Designing a Minibinder for a Phage Tail Assembly Protein

A surface that mixes acidic and hydrophobic side chains poses a problem for a binder, which must cover the nonpolar patches without stranding the neighboring charges away from water. The site considered here, on a phage tail assembly protein from Pseudomonadota, is such a surface. All structures and effects on binding come from computed models of the interface, and none has been measured.

Target sequence: MVAKITKPAGADEDKKDLPAWLKPGDGFVDVVLSRALDLSGSKTTVLRVREVTVDDQLTVEEMKGSEARKEISLFANLCEVSPADIAKLPLRDYARLQASLGVFTD

Starting binder, 75 residues: SEEIRELLAEIAEVFRRAAERGYSEPFFIGRIIYNYLRRRAEEGLSRRERERVIRQLRRLLRKARRLYERLKRAQ

In silico complex, binder last:
């Protein structure tokens, strides 16, 4: 699925139904982590997930490796952190990143 | 929860048919969202959370079907 979704201002009712830890913005979603985490020496409480583009999809499609490795690489690119930082996330916070992608698919 | 199981099965079927035709990669993002929603559904959900999951699954199914049909016609 090539997913590029713009949430215009008229979609505010859908945004009101989002979990408190998803904070959509213009071209990104801020994901509030379940607790402060040390990612590459930086104390991090929020990860900003950039909206996925066609180029992001193509980059992932050309990668080799398991789907899990591709997914980690996608999030690393979208959040502008290392793949190691993504791989260190608690599963509950990783799930929050996965949920953020659903915001863009409308 | 029966509606959720039905929606999950329908989405998985779209992904399966896409893979059979060699279209697996365009559904990569959709599979991520699907996996999240499937796991979310396995947890205890409040009524509000369940309604949100159902809406999200319906949207995912709709988009997955549109993408599948578009790719099928381009072939």
């Amino acid at each position: 699925m090539v997913a590029k979704i713009t949430k215009p201002a008229g979609a505010d009712e859908d945004k009101k139904d989002l979990p408190a830890w998803l904070k959509p913005g213009d071209g990104f979603v801020d994901v509030v982590l379940s607790r402060a985490l040390d990612l590459s020496g930086s104390k991090t409480t929020v990860l900003r997930v950039r909206e996925v583009t066609v180029d992001d999809q193509l980059t992932v499609e050309e990668m080799k490796g398991s789907e899990a490795r591709k997914e980690i690489s996608l999030f690393a690119n979208l959040c502008e952190v290392s793949p190691a930082d993504i791989a260190k996330l608690p599963l509950r916070d990783y799930a929050r990143l996965q949920a953020s992608l659903g915001v863009f698919t409308d | 929860s029966e509606e959720i199981r039905e929606l999950l099965a329908e989405i998985a079927e779209v992904f399966r048919r896409a893979a059979e035709r060699g279209y697996s990669e365009p559904f990569f993002i959709g599979r991520i969202i699907y996996n999240y929603l499937r796991r979310r559904a396995e947890e205890g959900l409040s009524r509000r959370e369940r309604e949100r999951v159902i809406r999200q699954l319906r949207r995912l199914l709709r988009k997955a079907r549109r993408l599948y049909e578009r790719l099928k016609r381009a072939q």

The binder meets the target with its second and third helices and the loop preceding the second. Helix 2 lies against helical parts of the target, while helix 3 reaches the loop residues around target D17 and D106. Each mutant is made from, and compared with, the best design so far, called the template.

1. The first mutant is R39I, and it is predicted to bind far more loosely than the template. R39, in binder helix 2, forms a hydrogen bond with target Q98. Isoleucine is shorter, has no side-chain donor and finds no lasting partner. The missing bond is a plausible cause of the loss in this template, which is kept.

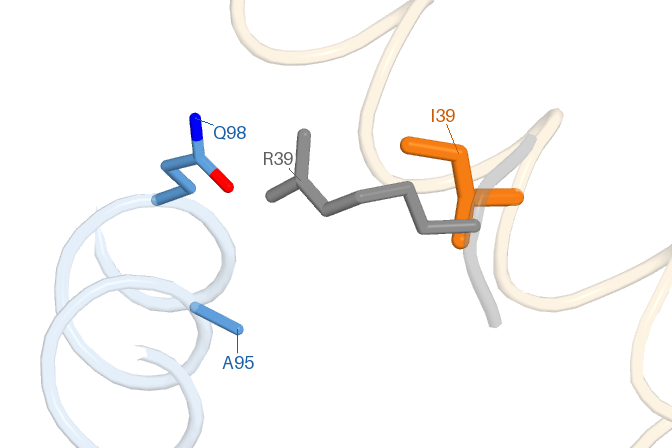
R39I near target A95 and Q98, with the old side chain in gray, the new one in orange and target residues in blue. Dashes in these pictures mark polar contacts in a single prediction; only those that persist from model to model count as bonds in the text.

2. By the model's reckoning, A64T is about as good a binder as the template. Position 64 belongs to binder helix 3, but neither alanine nor threonine stays in contact with the target. The added hydroxyl and bulk apparently have nothing to act on, and A64 is retained.

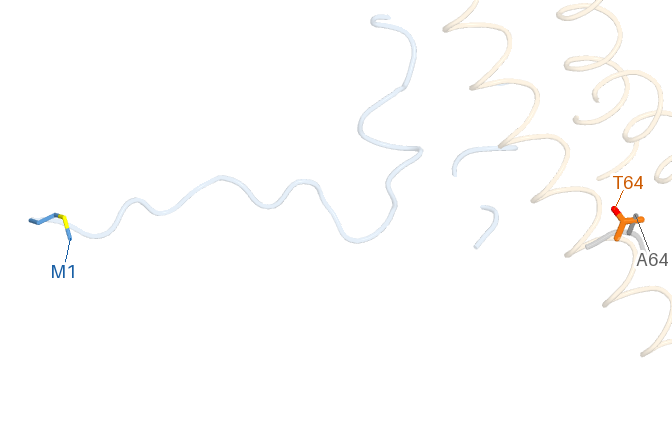
A64T, shown with target M1.

3. From what the model says, P26W+I29A likely diminishes binding greatly. In the binder's loop, P26 makes a backbone hydrogen bond with target Q57, whereas W26 rests against target V54. In helix 2, I29 grazes target V52, Q57, L74 and L101, whereas A29 contacts Q57 and takes over the backbone bond. New contacts elsewhere, including a salt bridge from binder R31 to target E61, do not compensate. Losing a rigid proline or trimming a hydrophobic side chain could each be costly, but the two cannot be separated here. Neither replacement is kept.

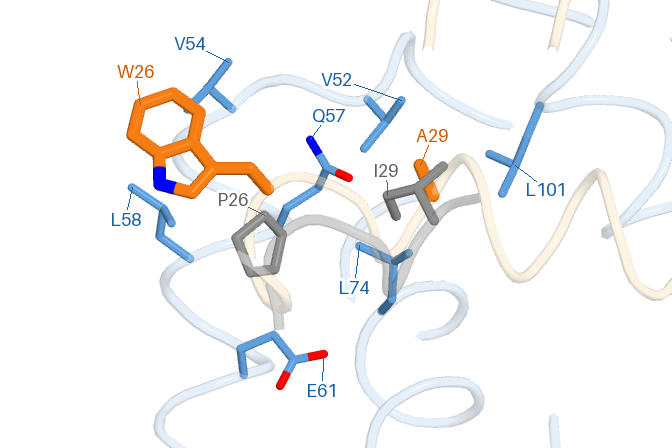
P26W+I29A, shown with target V52, V54, Q57, L58, E61, L74 and L101.

4. Against the target, R59N is predicted to perform worse than the template. R59, in binder helix 3, lies against target D106. Asparagine gives up that contact for a hydrogen bond to the backbone of target T105, and binder E25 now sits near the like-charged target E61. A short, neutral amide may suit this acidic spot less well than a long, positive side chain. The template is unchanged.

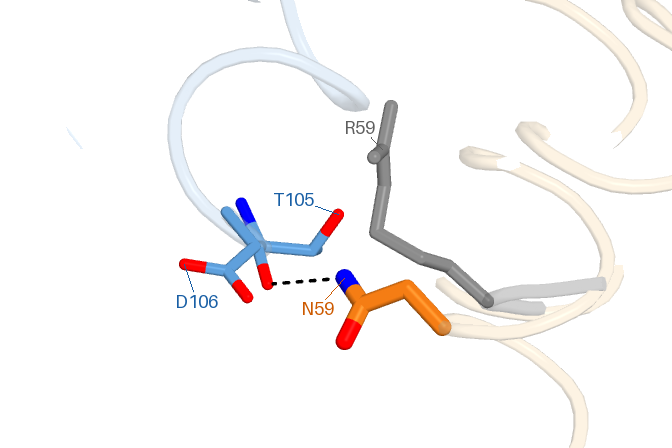
R59N beside target T105 and D106.

5. If R39L were made, binding would probably be severely compromised. Like isoleucine, leucine in this helix 2 position loses the hydrogen bond to target Q98 and gains no persistent contact. Two differently branched side chains thus give the same result in this template, which points to the loss of arginine more than to the shape of its substitute. R39 stays.

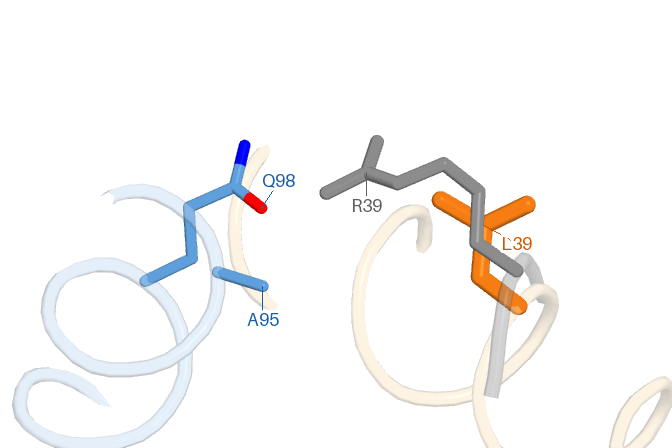
R39L near target A95 and Q98.

6. Per the model, R52Y+R59K probably boosts affinity. Both positions are in binder helix 3. R52 lies across target D17, L18 and P19, making a salt bridge with D17 and a hydrogen bond to its backbone. Y52 gives up both bonds but covers the same three residues, and its flat ring is chemically well suited to leucine and proline. K59 keeps the contact that arginine had with target D106, while adding hydrogen bonds to target T105 and the backbone of target G102. Elsewhere, binder I29 settles against target V52, and the bond from binder P26 to target Q57 lapses. Either replacement, or both, could account for the gain. This mutant becomes the template.

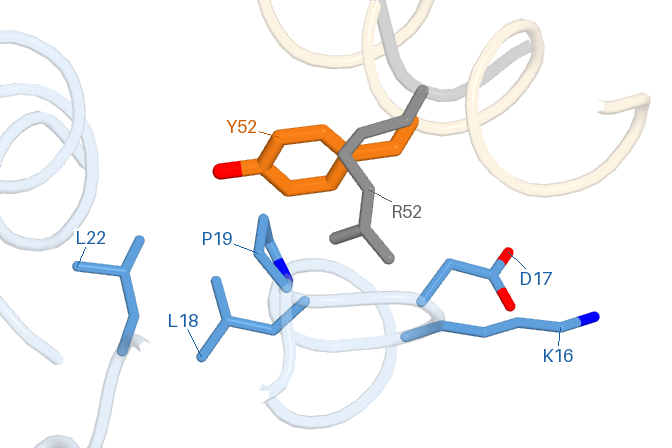
R52Y beside target K16, D17, L18, P19 and L22.

7. The next mutant, Y36R, is predicted to be a much looser binder than the new template. Y36, in binder helix 2, fits against target W21, A95, Q98 and A99, a largely nonpolar patch. Arginine retains only A95 and Q98, and the binder shifts on the target, losing contacts near target K16 and D17 although binder K59 gains a salt bridge with target D106. A flexible, charged chain seems a poor substitute for a ring on this patch. Y36 is retained.

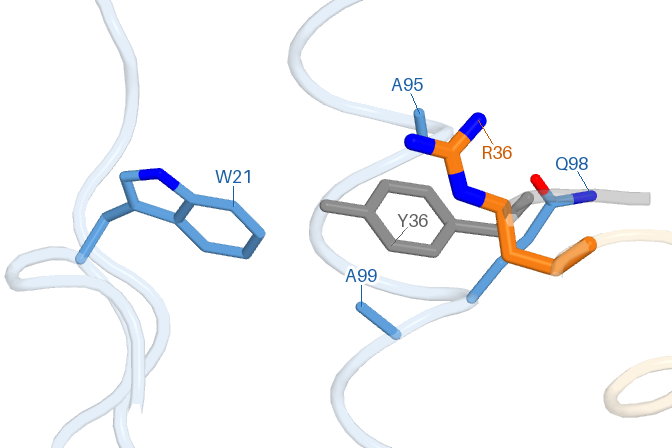
Y36R among target W21, A95, Q98 and A99.

8. By the model's reckoning, K63A is a stronger binder than the template. K63, in binder helix 3, forms a salt bridge with target D106, while alanine merely brushes target T105. The aspartate is not left unpaired, because binder R66, about one helical turn along, now forms a salt bridge with it. Removing the lysine may ease crowding among positive side chains and admit a better-placed partner. K63A is carried forward into the template.

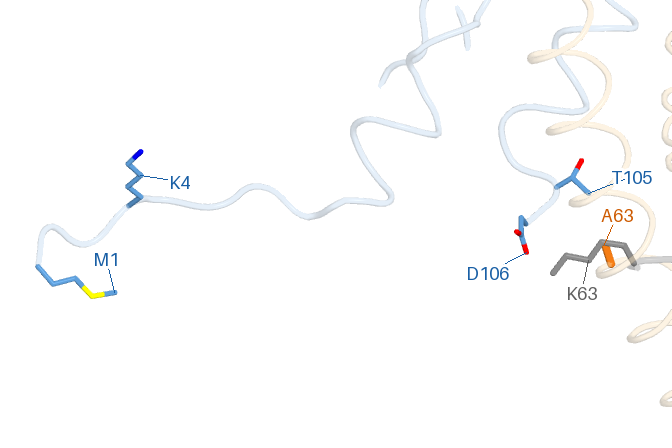
K63A, shown with target M1, K4, T105 and D106.

9. From what the model says, N35R likely has little effect on binding. N35, in binder helix 2, has no regular partner on the target, whereas arginine reaches target E71 and forms a salt bridge. Such a pair may repay little more than the cost of displacing water and restraining a long side chain. The replacement is not adopted.

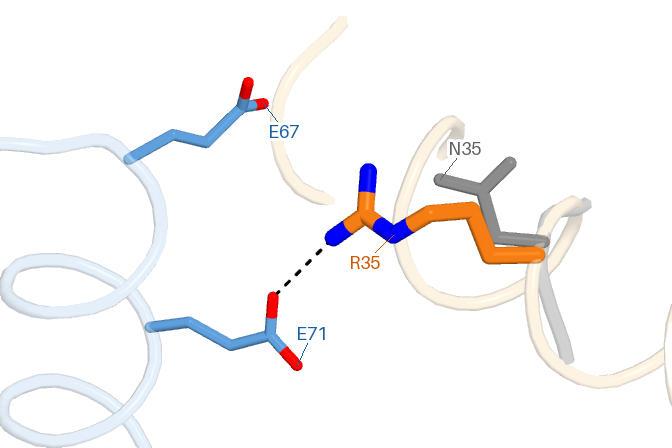
N35R near target E67 and E71.

10. P26N+I32W is predicted to perform far worse than the template. In the template, the binder's loop residue P26 makes a backbone hydrogen bond with target Q57, and I32 in helix 2 nestles among target E71, Q98 and L101. The model cannot place the mutant reliably, so its contacts are unknown. Tryptophan may be too large for the space, or asparagine may loosen the loop, but both explanations are conjecture. The template stands.

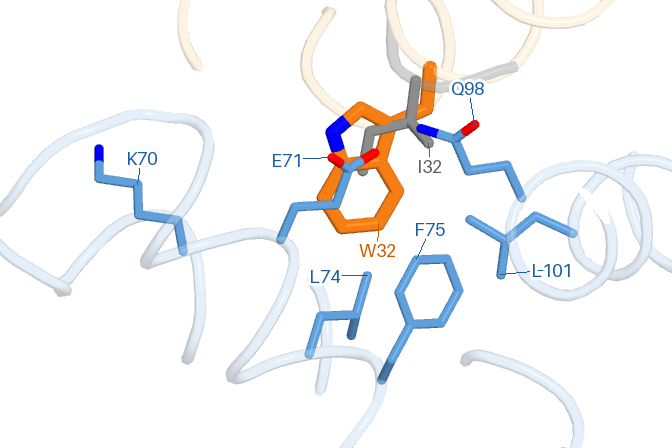
I32W, shown with target K70, E71, L74, F75, Q98 and L101.

11. If R39I were made in the present template, binding would probably be almost untouched. As in mutant 1, this helix 2 position loses its hydrogen bond to target Q98 and gains nothing, so the local contacts do not explain the different outcome. Perhaps the revised helix 3 makes the bond dispensable. The effect of a replacement can evidently depend on the sequence around it. With no gain on offer, R39 remains.

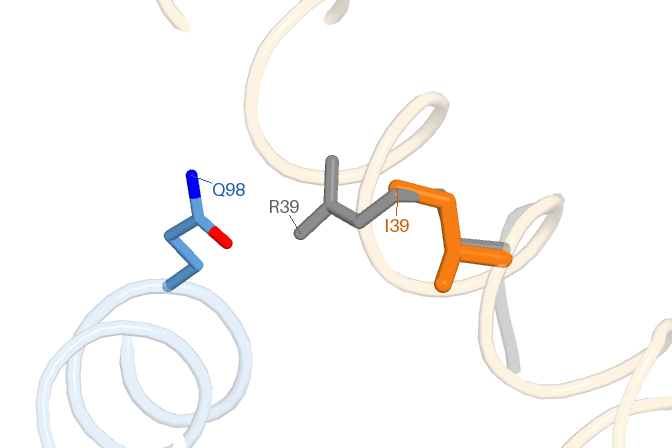
R39I beside target Q98.

12. Per the model, Y36G+Y52E probably lowers affinity sharply. In binder helix 2, G36 only skims target A95, Q98 and A99, which tyrosine covered. In helix 3, E52 keeps the contact with target P19 but loses D17 and L18. The hydrogen bond from binder R39 to target Q98 also disappears. Two aromatic surfaces are removed at once, and glycine tends to destabilize helices, so the loss cannot be assigned to one cause. Both tyrosines are kept.

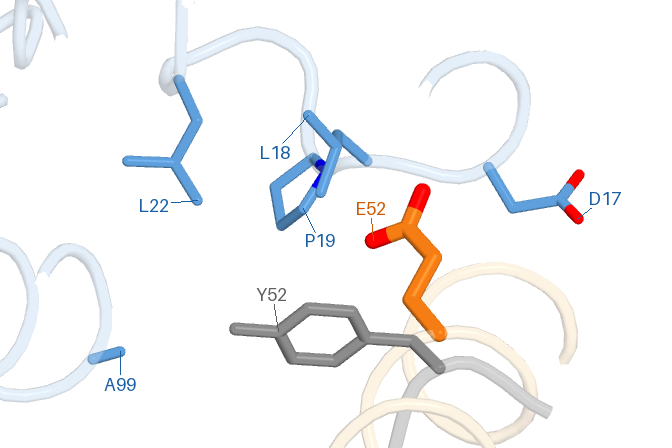
Y52E, shown with target D17, L18, P19, L22 and A99.

13. The mutant S24K+N35R is predicted to bind about as tightly as the template. Position 24, in the binder's loop, does not engage the target as either serine or lysine. R35 in helix 2 again pairs with target E71, with no more apparent benefit than in mutant 9. Extra positive charge does not automatically help against an acidic site, and neither replacement is adopted.

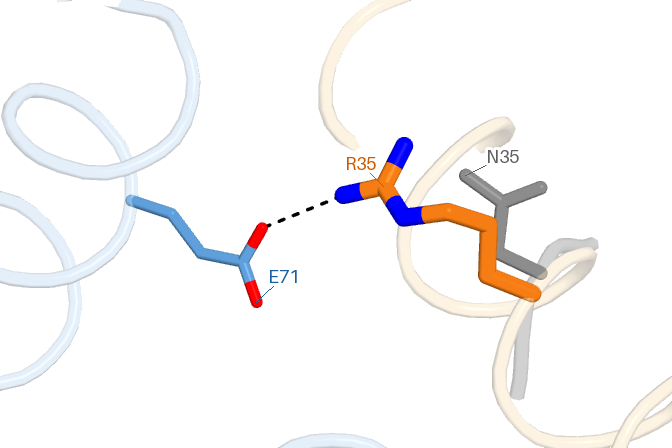
N35R beside target E71.

14. By the model's reckoning, R31K is roughly as good a binder as the template. R31, in binder helix 2, forms a salt bridge with target E67 that the shorter lysine does not sustain. The bridge from binder E25 to target K70 is also lost, while binder R66 gains a hydrogen bond to the backbone of target D106. Either the lost bridges contribute little or the new bond offsets them. R31 stays.

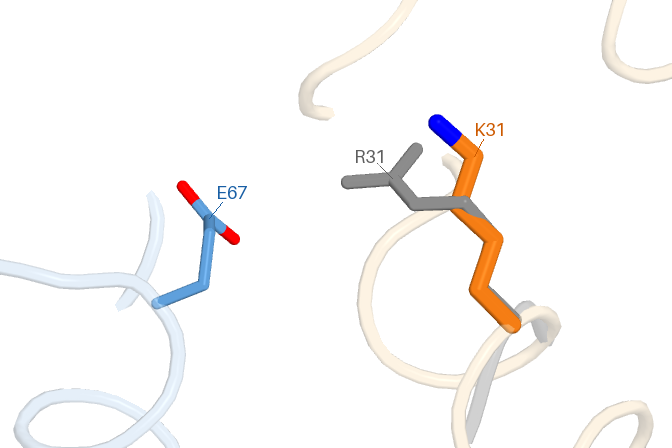
R31K near target E67.

15. From what the model says, Y52E alone likely diminishes binding greatly. The ring in binder helix 3 no longer covers target D17, L18 and P19, and a carboxylate now sits close to that of D17. The salt bridge from binder R66 to target D106 is lost as well. Poorer packing and charge repulsion probably both contribute, and this replacement alone could account for a loss like that of mutant 12. The template keeps Y52.

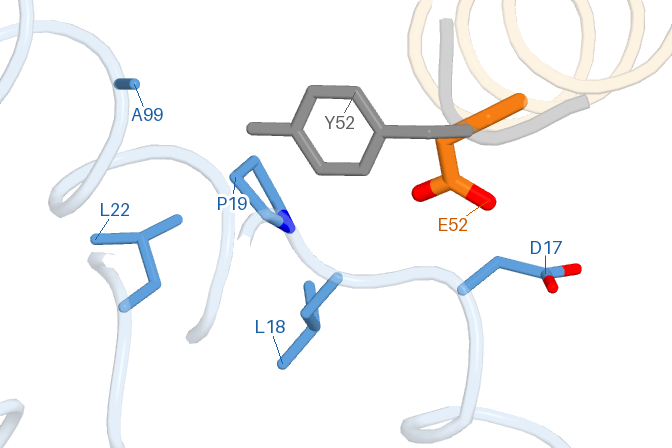
Y52E, shown with target D17, L18, P19, L22 and A99.

16. Against the target, N35R+Y52E is predicted to perform far worse than the template. R35 in binder helix 2 bridges to both target E67 and E71, but E52 in helix 3 makes only glancing contact with target D17. The binder moves, parting its I29 from target V52 and its R66 from target D106. Since N35R alone is neutral and Y52E alone is damaging in the model, the glutamate is the likely cause, and the added salt bridges do not offset it. The template is retained.

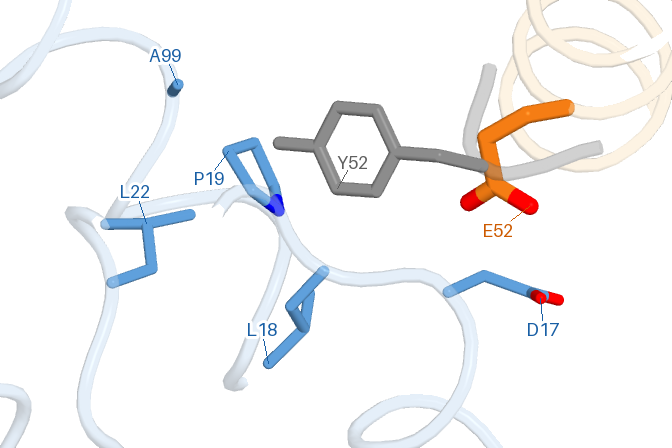
Y52E, shown with target D17, L18, P19, L22 and A99.

The best design overall is mutant 8, which differs from the start by R52Y+R59K+K63A. Its interface is modelled with confidence, and it is predicted to bind far better than the starting binder.

Final sequence: SEEIRELLAEIAEVFRRAAERGYSEPFFIGRIIYNYLRRRAEEGLSRREREYVIRQLRKLLRAARRLYERLKRAQ

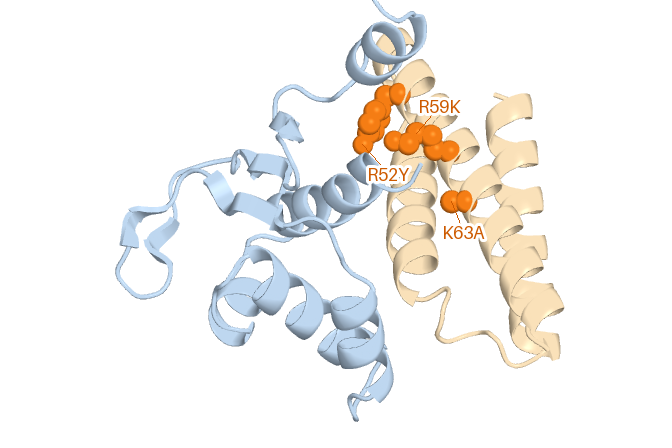
The whole final complex, with the target in pale blue, the binder in pale orange and the side chains that differ from the start as orange spheres.

The predictions favor a binder that covers this target's nonpolar patches first. In helix 2, binder F28, I29, I32, I33 and Y36 form the hydrophobic face, with the ring of Y36 over target A95, Q98 and A99. F28 and I33 were never varied, and I29 and I32 were changed only together with P26, so their individual requirements are less certain. In helix 3, the favored arrangement has tyrosine at 52 over target D17, L18 and P19, lysine at 59 donating hydrogen bonds to the backbone of target G102 and V103, and a small residue at 63, leaving binder R62 and R66 to pair with target D106.

The predictions disfavor glutamate at binder position 52, arginine at 36, asparagine at 59, and replacing P26 together with shrinking I29 or enlarging I32. Binder R39 is worth keeping for its bond to target Q98, although its importance depends on the template. Added salt bridges from position 35 bring no predicted gain and do not make up for lost packing.